Substitutions in a minibinder against a bacterial NADH:ubiquinone oxidoreductase subunit

A loop phenylalanine, flanked by isoleucine and leucine, marks the binding site on the target, a bacterial NADH:ubiquinone oxidoreductase 30kDa subunit domain-containing protein. A 68-residue minibinder lays its sheet against this loop and pairs its fifth strand with a target strand. All structures and outcomes here come from prediction rather than measurement.

Target sequence: MEYLKPDEIVELFKKKLDESAIIDSRVETKTAGVKKNSYSVIWLQVNPISFKDAIKLLCTIQFPHLAIISGNDLDKEIELTYHFSIYYGGRFKEISINLATYLPKEDLKIPTITDLIPGAQTTERELKEMFGVTIEGLPDLPNIFLPQDFPKGVYPLRKDEKGVEIKVERKDEVKKIE

Starting binder: DDYERKTERFDDPDGDYLIRITEYNKKDGTTTVTSTFYDKYDNIIRQRILRYGKIDGKLYIHVIIYNN

Computed backbone of the complex, before any changes:
């Protein structure tokens, strides 16, 4: 596959997908590491109907690495952000690609991408357990994060859980297991 | 003696894996679930610590999120 510059990738998404698929986009340059090497970050907001098609298109550029799917409760919607990278480990500079979509709480459904990217399964199961998102096409497997006796219908990372007191803390350092 | 503890391992097809430690505290009736995600090279990717229980019939949940 030929190298595509970040702006060329954004234009490819806009060209190849349905005209309404890309709601918003931006490209940023960031620095990381001791030598302050620069890398590009693409952010794309994609409507839910076209979201899996956007991931299919990404796979045609290069098979991506999926680091995590993150969720954020925005009151009436849940924001999902799929954190990808391409050009990793190769002769080209790595590009981070964040695909975001917004699911209304009345319809928290999104197709699995495990048929495209098998390594997505665990992070998809985390979304299901923590936010109550239905991952269509994912097998009905036992919880891997929440224990089986956890109260049904309670989703720890939602902000709208009634009758439950939930505290969420985000930390920068992983605790050692001893 | 004061805790019931279970350790479980879940493997992803790509070699990443999850270690889940569930601890039930018999003294206060709370459960703590520590889920540590590792890559195939045994590096910690992320961690989630969930603690929950009931006090006077009300459910309390505390979630700690670590991303590496």
């Amino acid at each position: 596959m030929e190298y595509l510059k970040p702006d060329e990738i954004v234009e490819l998404f806009k060209k190849k997908l349905d005209e309404s698929a890309i709601i918003d986009s931006r490209v940023e340059t960031k620095t990381a590491g001791v030598k302050k090497n620069s890398y590009s970050v693409i952010w794309l907001q994609v409507n839910p109907i076209s979201f899996k098609d956007a991931i299919k298109l990404l796979c045609t550029i290069q098979f991506p690495h999926l680091a995590i799917i993150s969720g954020n409760d925005l009151d009436k919607e849940i924001e999902l952000t799929y954190h990808f990278s391409i050009y990793y480990g190769g002769r080209f500079k790595e590009i981070s690609i964040n695909l975001a979509t917004y699911l209304p709480k009345e319809d928290l459904k999104i197709p699995t991408i495990t048929d495209l990217i098998p390594g997505a399964q665990t992070t998809e199961r985390e979304l299901k357990e923590m936010f109550g998102v239905t991952i269509e096409g994912l097998p009905d497997l036992p919880n891997i994060f929440l224990p089986q006796d956890f109260p049904k219908g309670v989703y720890p990372l939602r902000k709208d859980e009634k009758g439950v007191e939930i505290k969420v803390e985000r930390k920068d350092e992983v605790k050692k297991i001893e | 003696d004061d805790y019931e503890r279970k350790t479980e391992r879940f493997d992803d097809p790509d070699g990443d894996y999850l270690i889940r430690i569930t601890e039930y505290n018999k003294k206060d009736g709370t459960t703590t679930v520590t889920s540590t995600f590792y890559d195939k090279y045994d590096n910690i990717i992320r961690q989630r610590i969930l603690r929950y229980g009931k006090i006077d019939g009300k459910l309390y949940i505390h979630v700690i999120i670590y991303n590496n």

Each mutant is made from, and compared with, the baseline: the best binder so far.

1. Y60L/N68H sharply reduces predicted binding. In the baseline, binder Y60 on strand 5 rests against target E165, while the binder's terminal N68 grazes target V174. The mutant cannot be placed reliably, so the cause is unresolved.

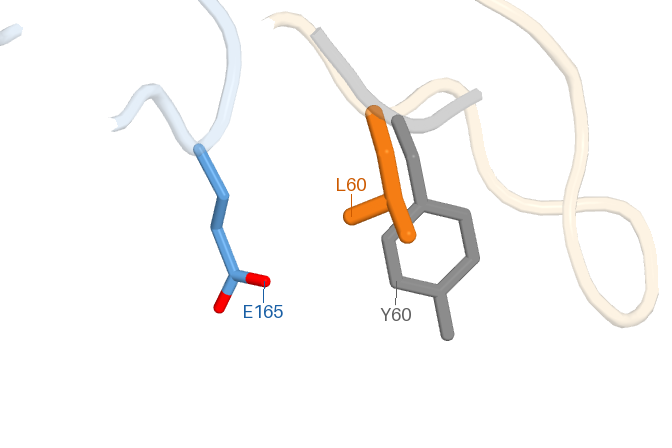
Y60L beside target E165, with the old side chain gray, the new one orange and the target blue. Dashes in these pictures mark polar contacts in a single prediction; the description keeps to bonds found in a majority of the models.

2. With R20S/F37I/Q47V, predicted binding is greatly reduced, and no dependable complex emerges. Binder R20 originally hydrogen-bonds to the backbone of target N143 and I144, which serine is probably too short to reach. Binder F37 meets target T122 and binder Q47 meets target V174 and K175, so either replacement could also contribute.

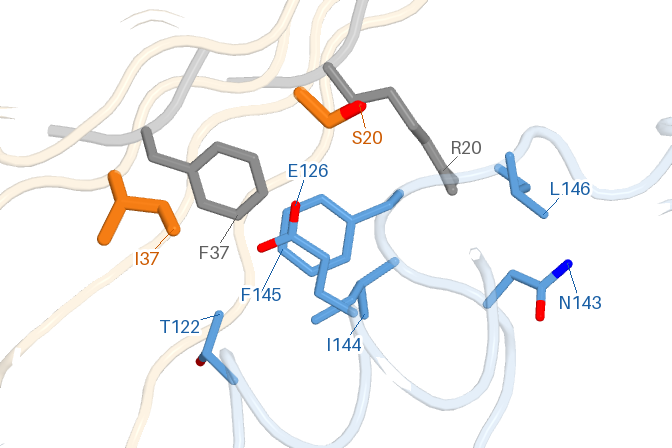
R20S/F37I near target T122, N143 and I144.

3. I21D/L59F/Y66R strongly reduces predicted binding. Binder I21 only brushes target I177, but binder L59 nestles among target P151, V154 and V164, and binder Y66 lies along target K171 and E173–K175. Phenylalanine may crowd the leucine's niche, although the mutant's position is uncertain.

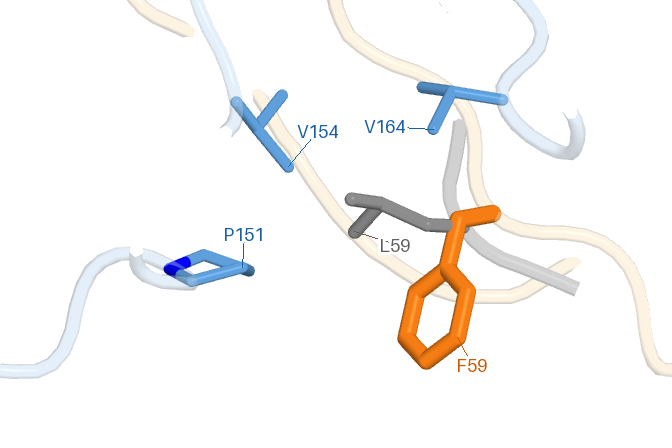
L59F, overlaid on the baseline pose, among target P151, V154 and V164.

4. D12Y/L18I leaves predicted binding essentially unchanged and is not kept. On strand 1, binder Y12 trades aspartate's hydrogen bond to target T122 for packing against Q121 and T122, perhaps an even exchange. Binder I18 touches target I144 as leucine does.

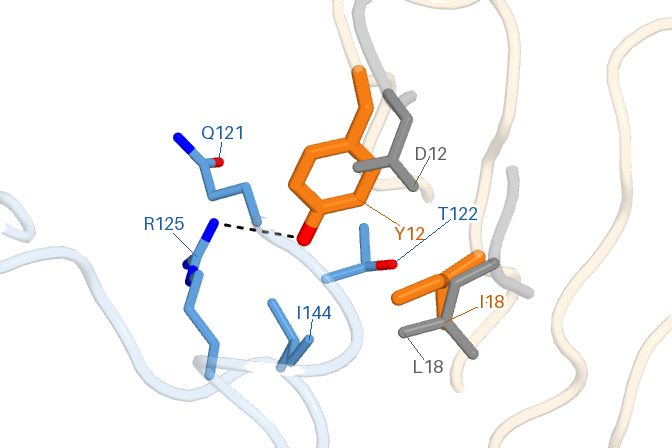
D12Y/L18I with target Q121, T122 and I144.

5. For D1N/R48M, predicted binding is reduced. Binder R48 on strand 4 forms a salt bridge with target E126 and leans on F145; methionine gives up both and contacts target M130. That exchange is the likelier cause, since binder position 1 makes no lasting contact.

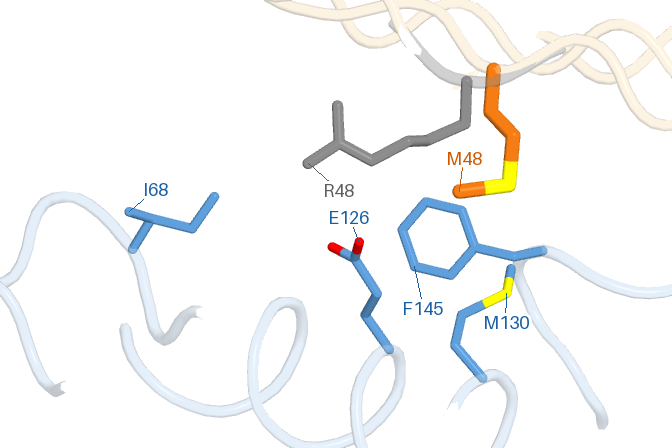
R48M amid target E126, M130 and F145.

6. F10G/Y66W brings a large reduction in predicted binding. Glycine removes the binder ring that covers target I144, while binder W66 keeps only target K175 among tyrosine's partners. Other binder contacts with target V174 and I177 vanish too, suggesting poorer packing in both regions.

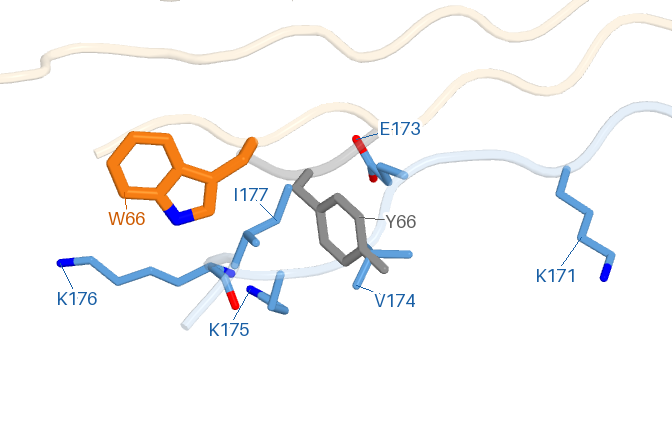
Y66W alongside target K171, E173, V174 and K175.

7. Y52R/V63L markedly reduces predicted binding, leaving no trustworthy arrangement. Binder Y52 ordinarily packs against target P147 and F150 and hydrogen-bonds to D149, while binder V63 meets target L157. Arginine may replace the ring poorly, and leucine favors strands less than valine does.

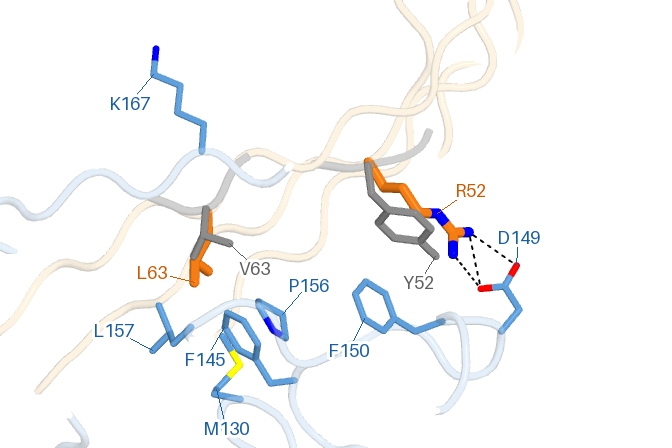
Y52R/V63L near target D149, F150 and L157.

8. With T36S/I61F, predicted binding is much reduced. Binder T36 touches target I177, and binder I61 fits against target F150, V164 and I166 within the paired strand. A rigid ring might disturb that pairing, but the mutant's placement is too doubtful to tell.

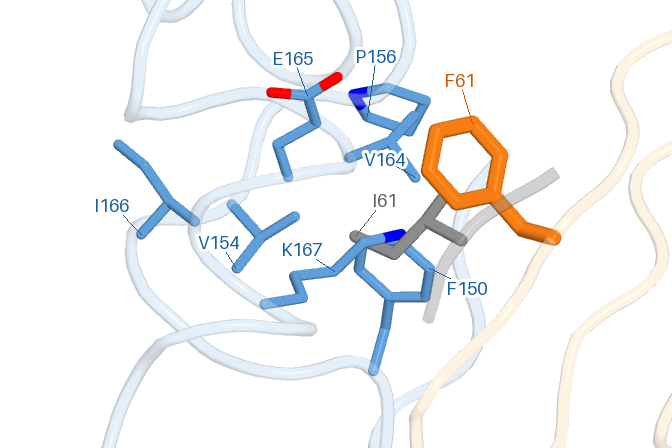
I61F among target F150, V164 and I166.

9. T36E/R46M/I65D reduces predicted binding severely, and no reliable complex is found. Methionine cannot reproduce binder R46's salt bridge to target E126. The other substitutions put charges where binder T36 and I65 meet hydrophobic target I177 and L157, respectively. Any of these could be costly.

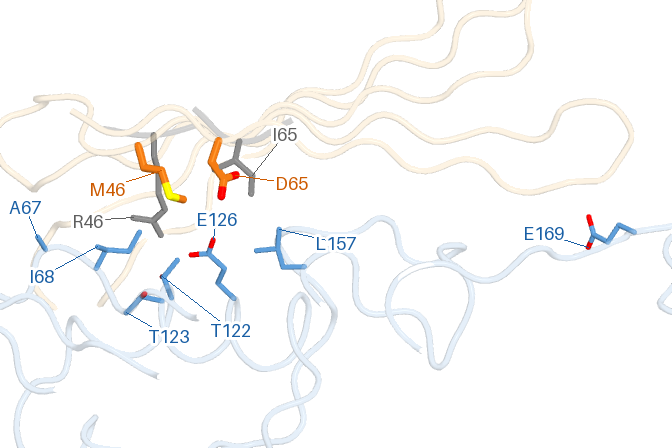
R46M/I65D with target I68, E126, L157 and E169.

10. For F10T/Y38R/Y60L, predicted binding is heavily reduced. Binder T10 still reaches target I144, but binder R38 loses tyrosine's faint contact with target I177, and binder L60 merely skims target E165. Packing on target V174, K175 and I177 also thins elsewhere, so no single cause stands out.

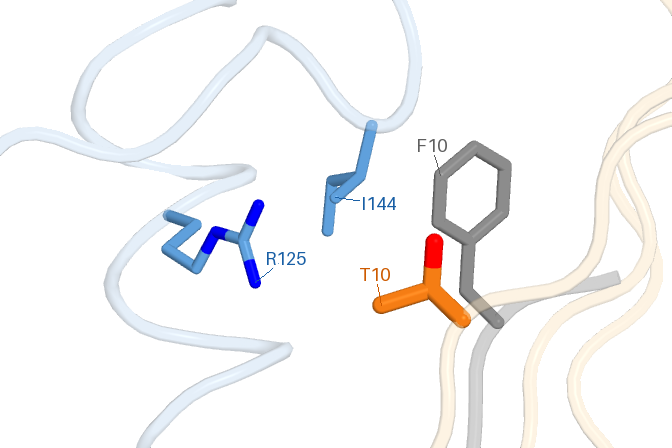
F10T beside target R125 and I144.

11. I44V/L59K/V63F greatly reduces predicted binding and yields no credible pose. Lysine brings charge to binder L59's nonpolar niche, phenylalanine adds bulk beside target L157, and valine shortens the binder loop residue touching target V174. Each plausibly spoils the fit.

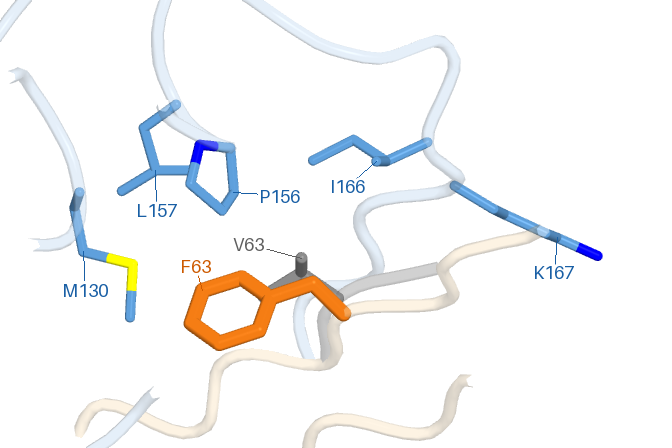
V63F near target M130, P156 and L157.

12. L18I/I44L reduces predicted binding. Binder I18 retains target I144, but binder L44 slips off target V174, and binder Q47 loses target V174 and K175. Because L18I also appears in the neutral mutant 4, altered branching at position 44 is the stronger suspect.

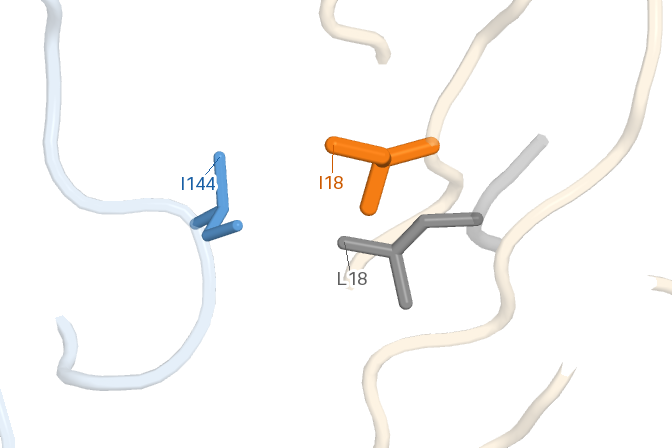
L18I against target I144.

13. With D12N/R48M/Y60V, predicted binding is improved, and this mutant becomes the baseline. Binder N12 adds hydrogen bonds to the backbone of target G119 and T122, plausibly because its amide can donate where aspartate cannot. Neighboring binder P13 and D14 settle against the same helix. Binder M48 packs against target E126 and M130 without the salt bridge, and binder V60 scarcely reaches target E165. The individual contributions are not separated.

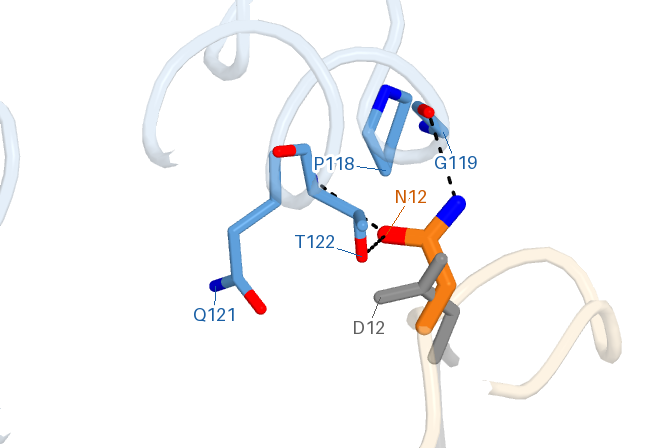
D12N beside target P118, G119, Q121 and T122.

14. S35N/I65L improves predicted binding, and both substitutions are carried forward. On strand 3, binder S35 hardly touches target F145, whereas the longer asparagine packs against it and hydrogen-bonds to its backbone. Binder L65 preserves strand pairing and contact with target R170 but loses L157. The new bond may help offset binder Y52's lost bond to target D149, though neither substitution is tested alone.

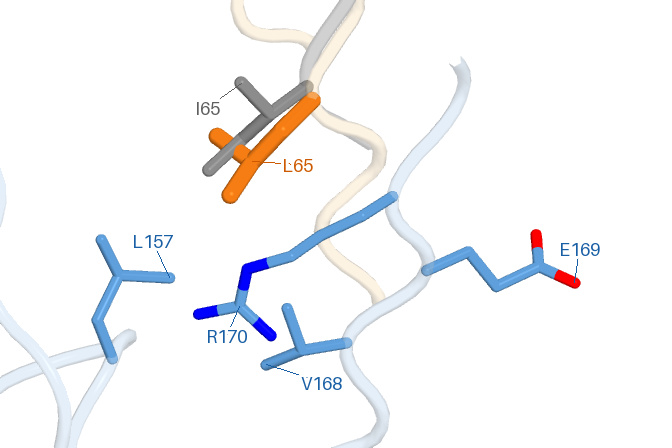
I65L with target L157, V168, E169 and R170.

15. L18M/M48V sharply reduces predicted binding. Binder M18 keeps leucine's contacts with target I144 and F145, while binder V48 falls almost out of reach of target E126 and M130. The shorter side chain at position 48 is the more apparent explanation.

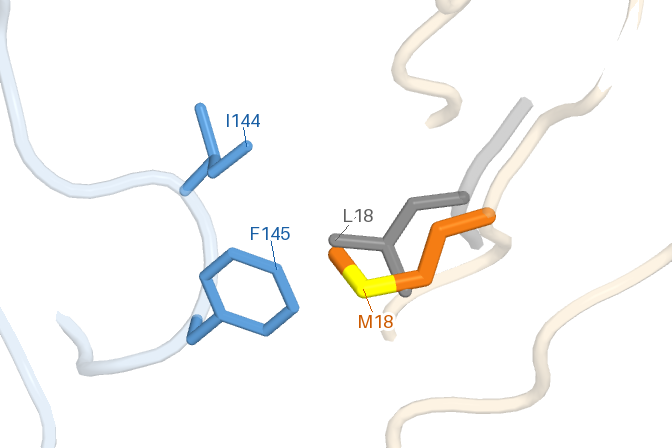
L18M next to target I144 and F145.

16. For L18I/F37E/Y66Q, predicted binding is reduced. Binder E37 loses phenylalanine's packing on target T122, which binder I18 now touches, and binder Q66 retains only target E173. Binder L59 also loses its backbone bond to target E165, suggesting that the strand pairing frays.

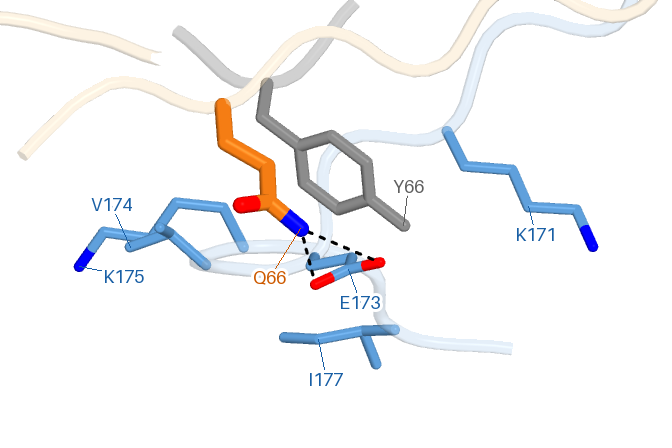
Y66Q near target K171, E173, V174 and K175.

17. E8D/Y66Q leaves predicted binding about the same, and the baseline stands. Binder position 8 has no persistent target contact either way, and binder Q66 keeps only target K171. Tyrosine's broad packing thus appears dispensable, which points tentatively to F37E in mutant 16.

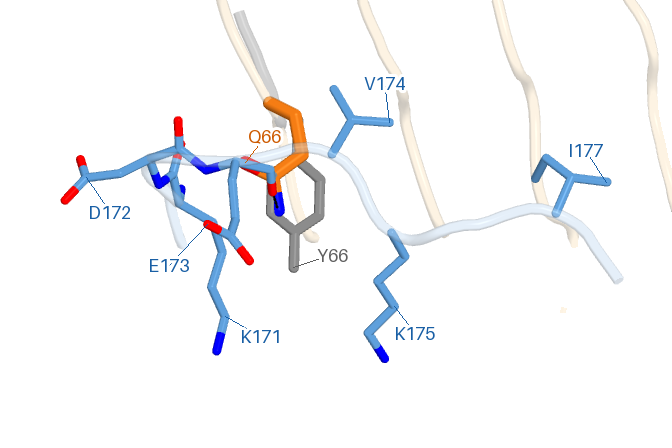
Y66Q along target K171 through K175.

18. N12D/V60Y, which restores two starting residues, strongly reduces predicted binding. Binder Y60 regains packing on target E165, but binder D12 keeps only hydrogen bonding to target T122, and binder P13 and D14 leave the helix. This suggests that the asparagine's network matters, although position 60 changes with it.

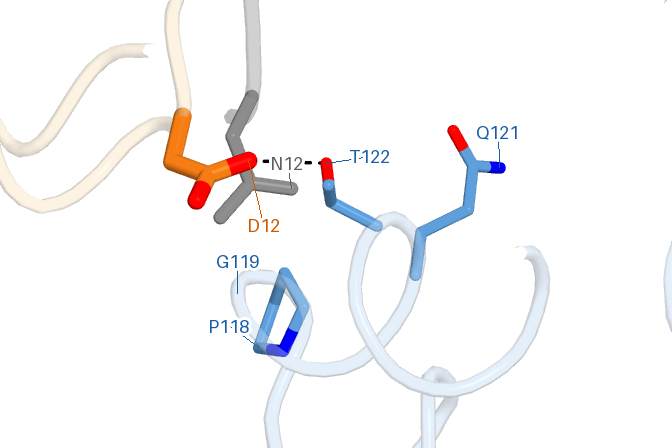
N12D with target P118, G119, Q121 and T122.

The best design is mutant 14, which carries D12N/S35N/R48M/Y60V/I65L. Its interface is confidently modelled, and its predicted binding is greatly improved over the start.

Final binder: DDYERKTERFDNPDGDYLIRITEYNKKDGTTTVTNTFYDKYDNIIRQMILRYGKIDGKLVIHVILYNN

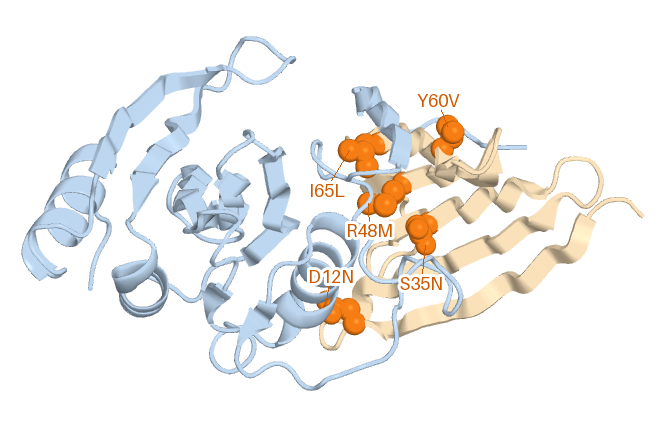
The final complex, with the target pale blue, the binder pale orange and side chains that differ from the start as orange spheres.

The predictions favor a binder strand that pairs with the backbone of target E165–K171 and carries aliphatic side chains at binder positions 59, 61, 63 and 65. They also favor hydrogen-bond donors that reach the target backbone: binder N12 at the G119–T122 helix, and binder R20 and N35 at the loop around F145. Hydrophobic packing from binder F10, L18, F37, I44 and Y52 accompanies these bonds, while binder R46 and a long side chain at position 48 meet target E126. Binder position 66 tolerates glutamine.

The predictions disfavor charges or aromatic rings at the aliphatic strand positions, short side chains at binder positions 10, 20 and 48, and loss of the R46 salt bridge. Because every mutant combines substitutions, these preferences for individual positions remain inferences.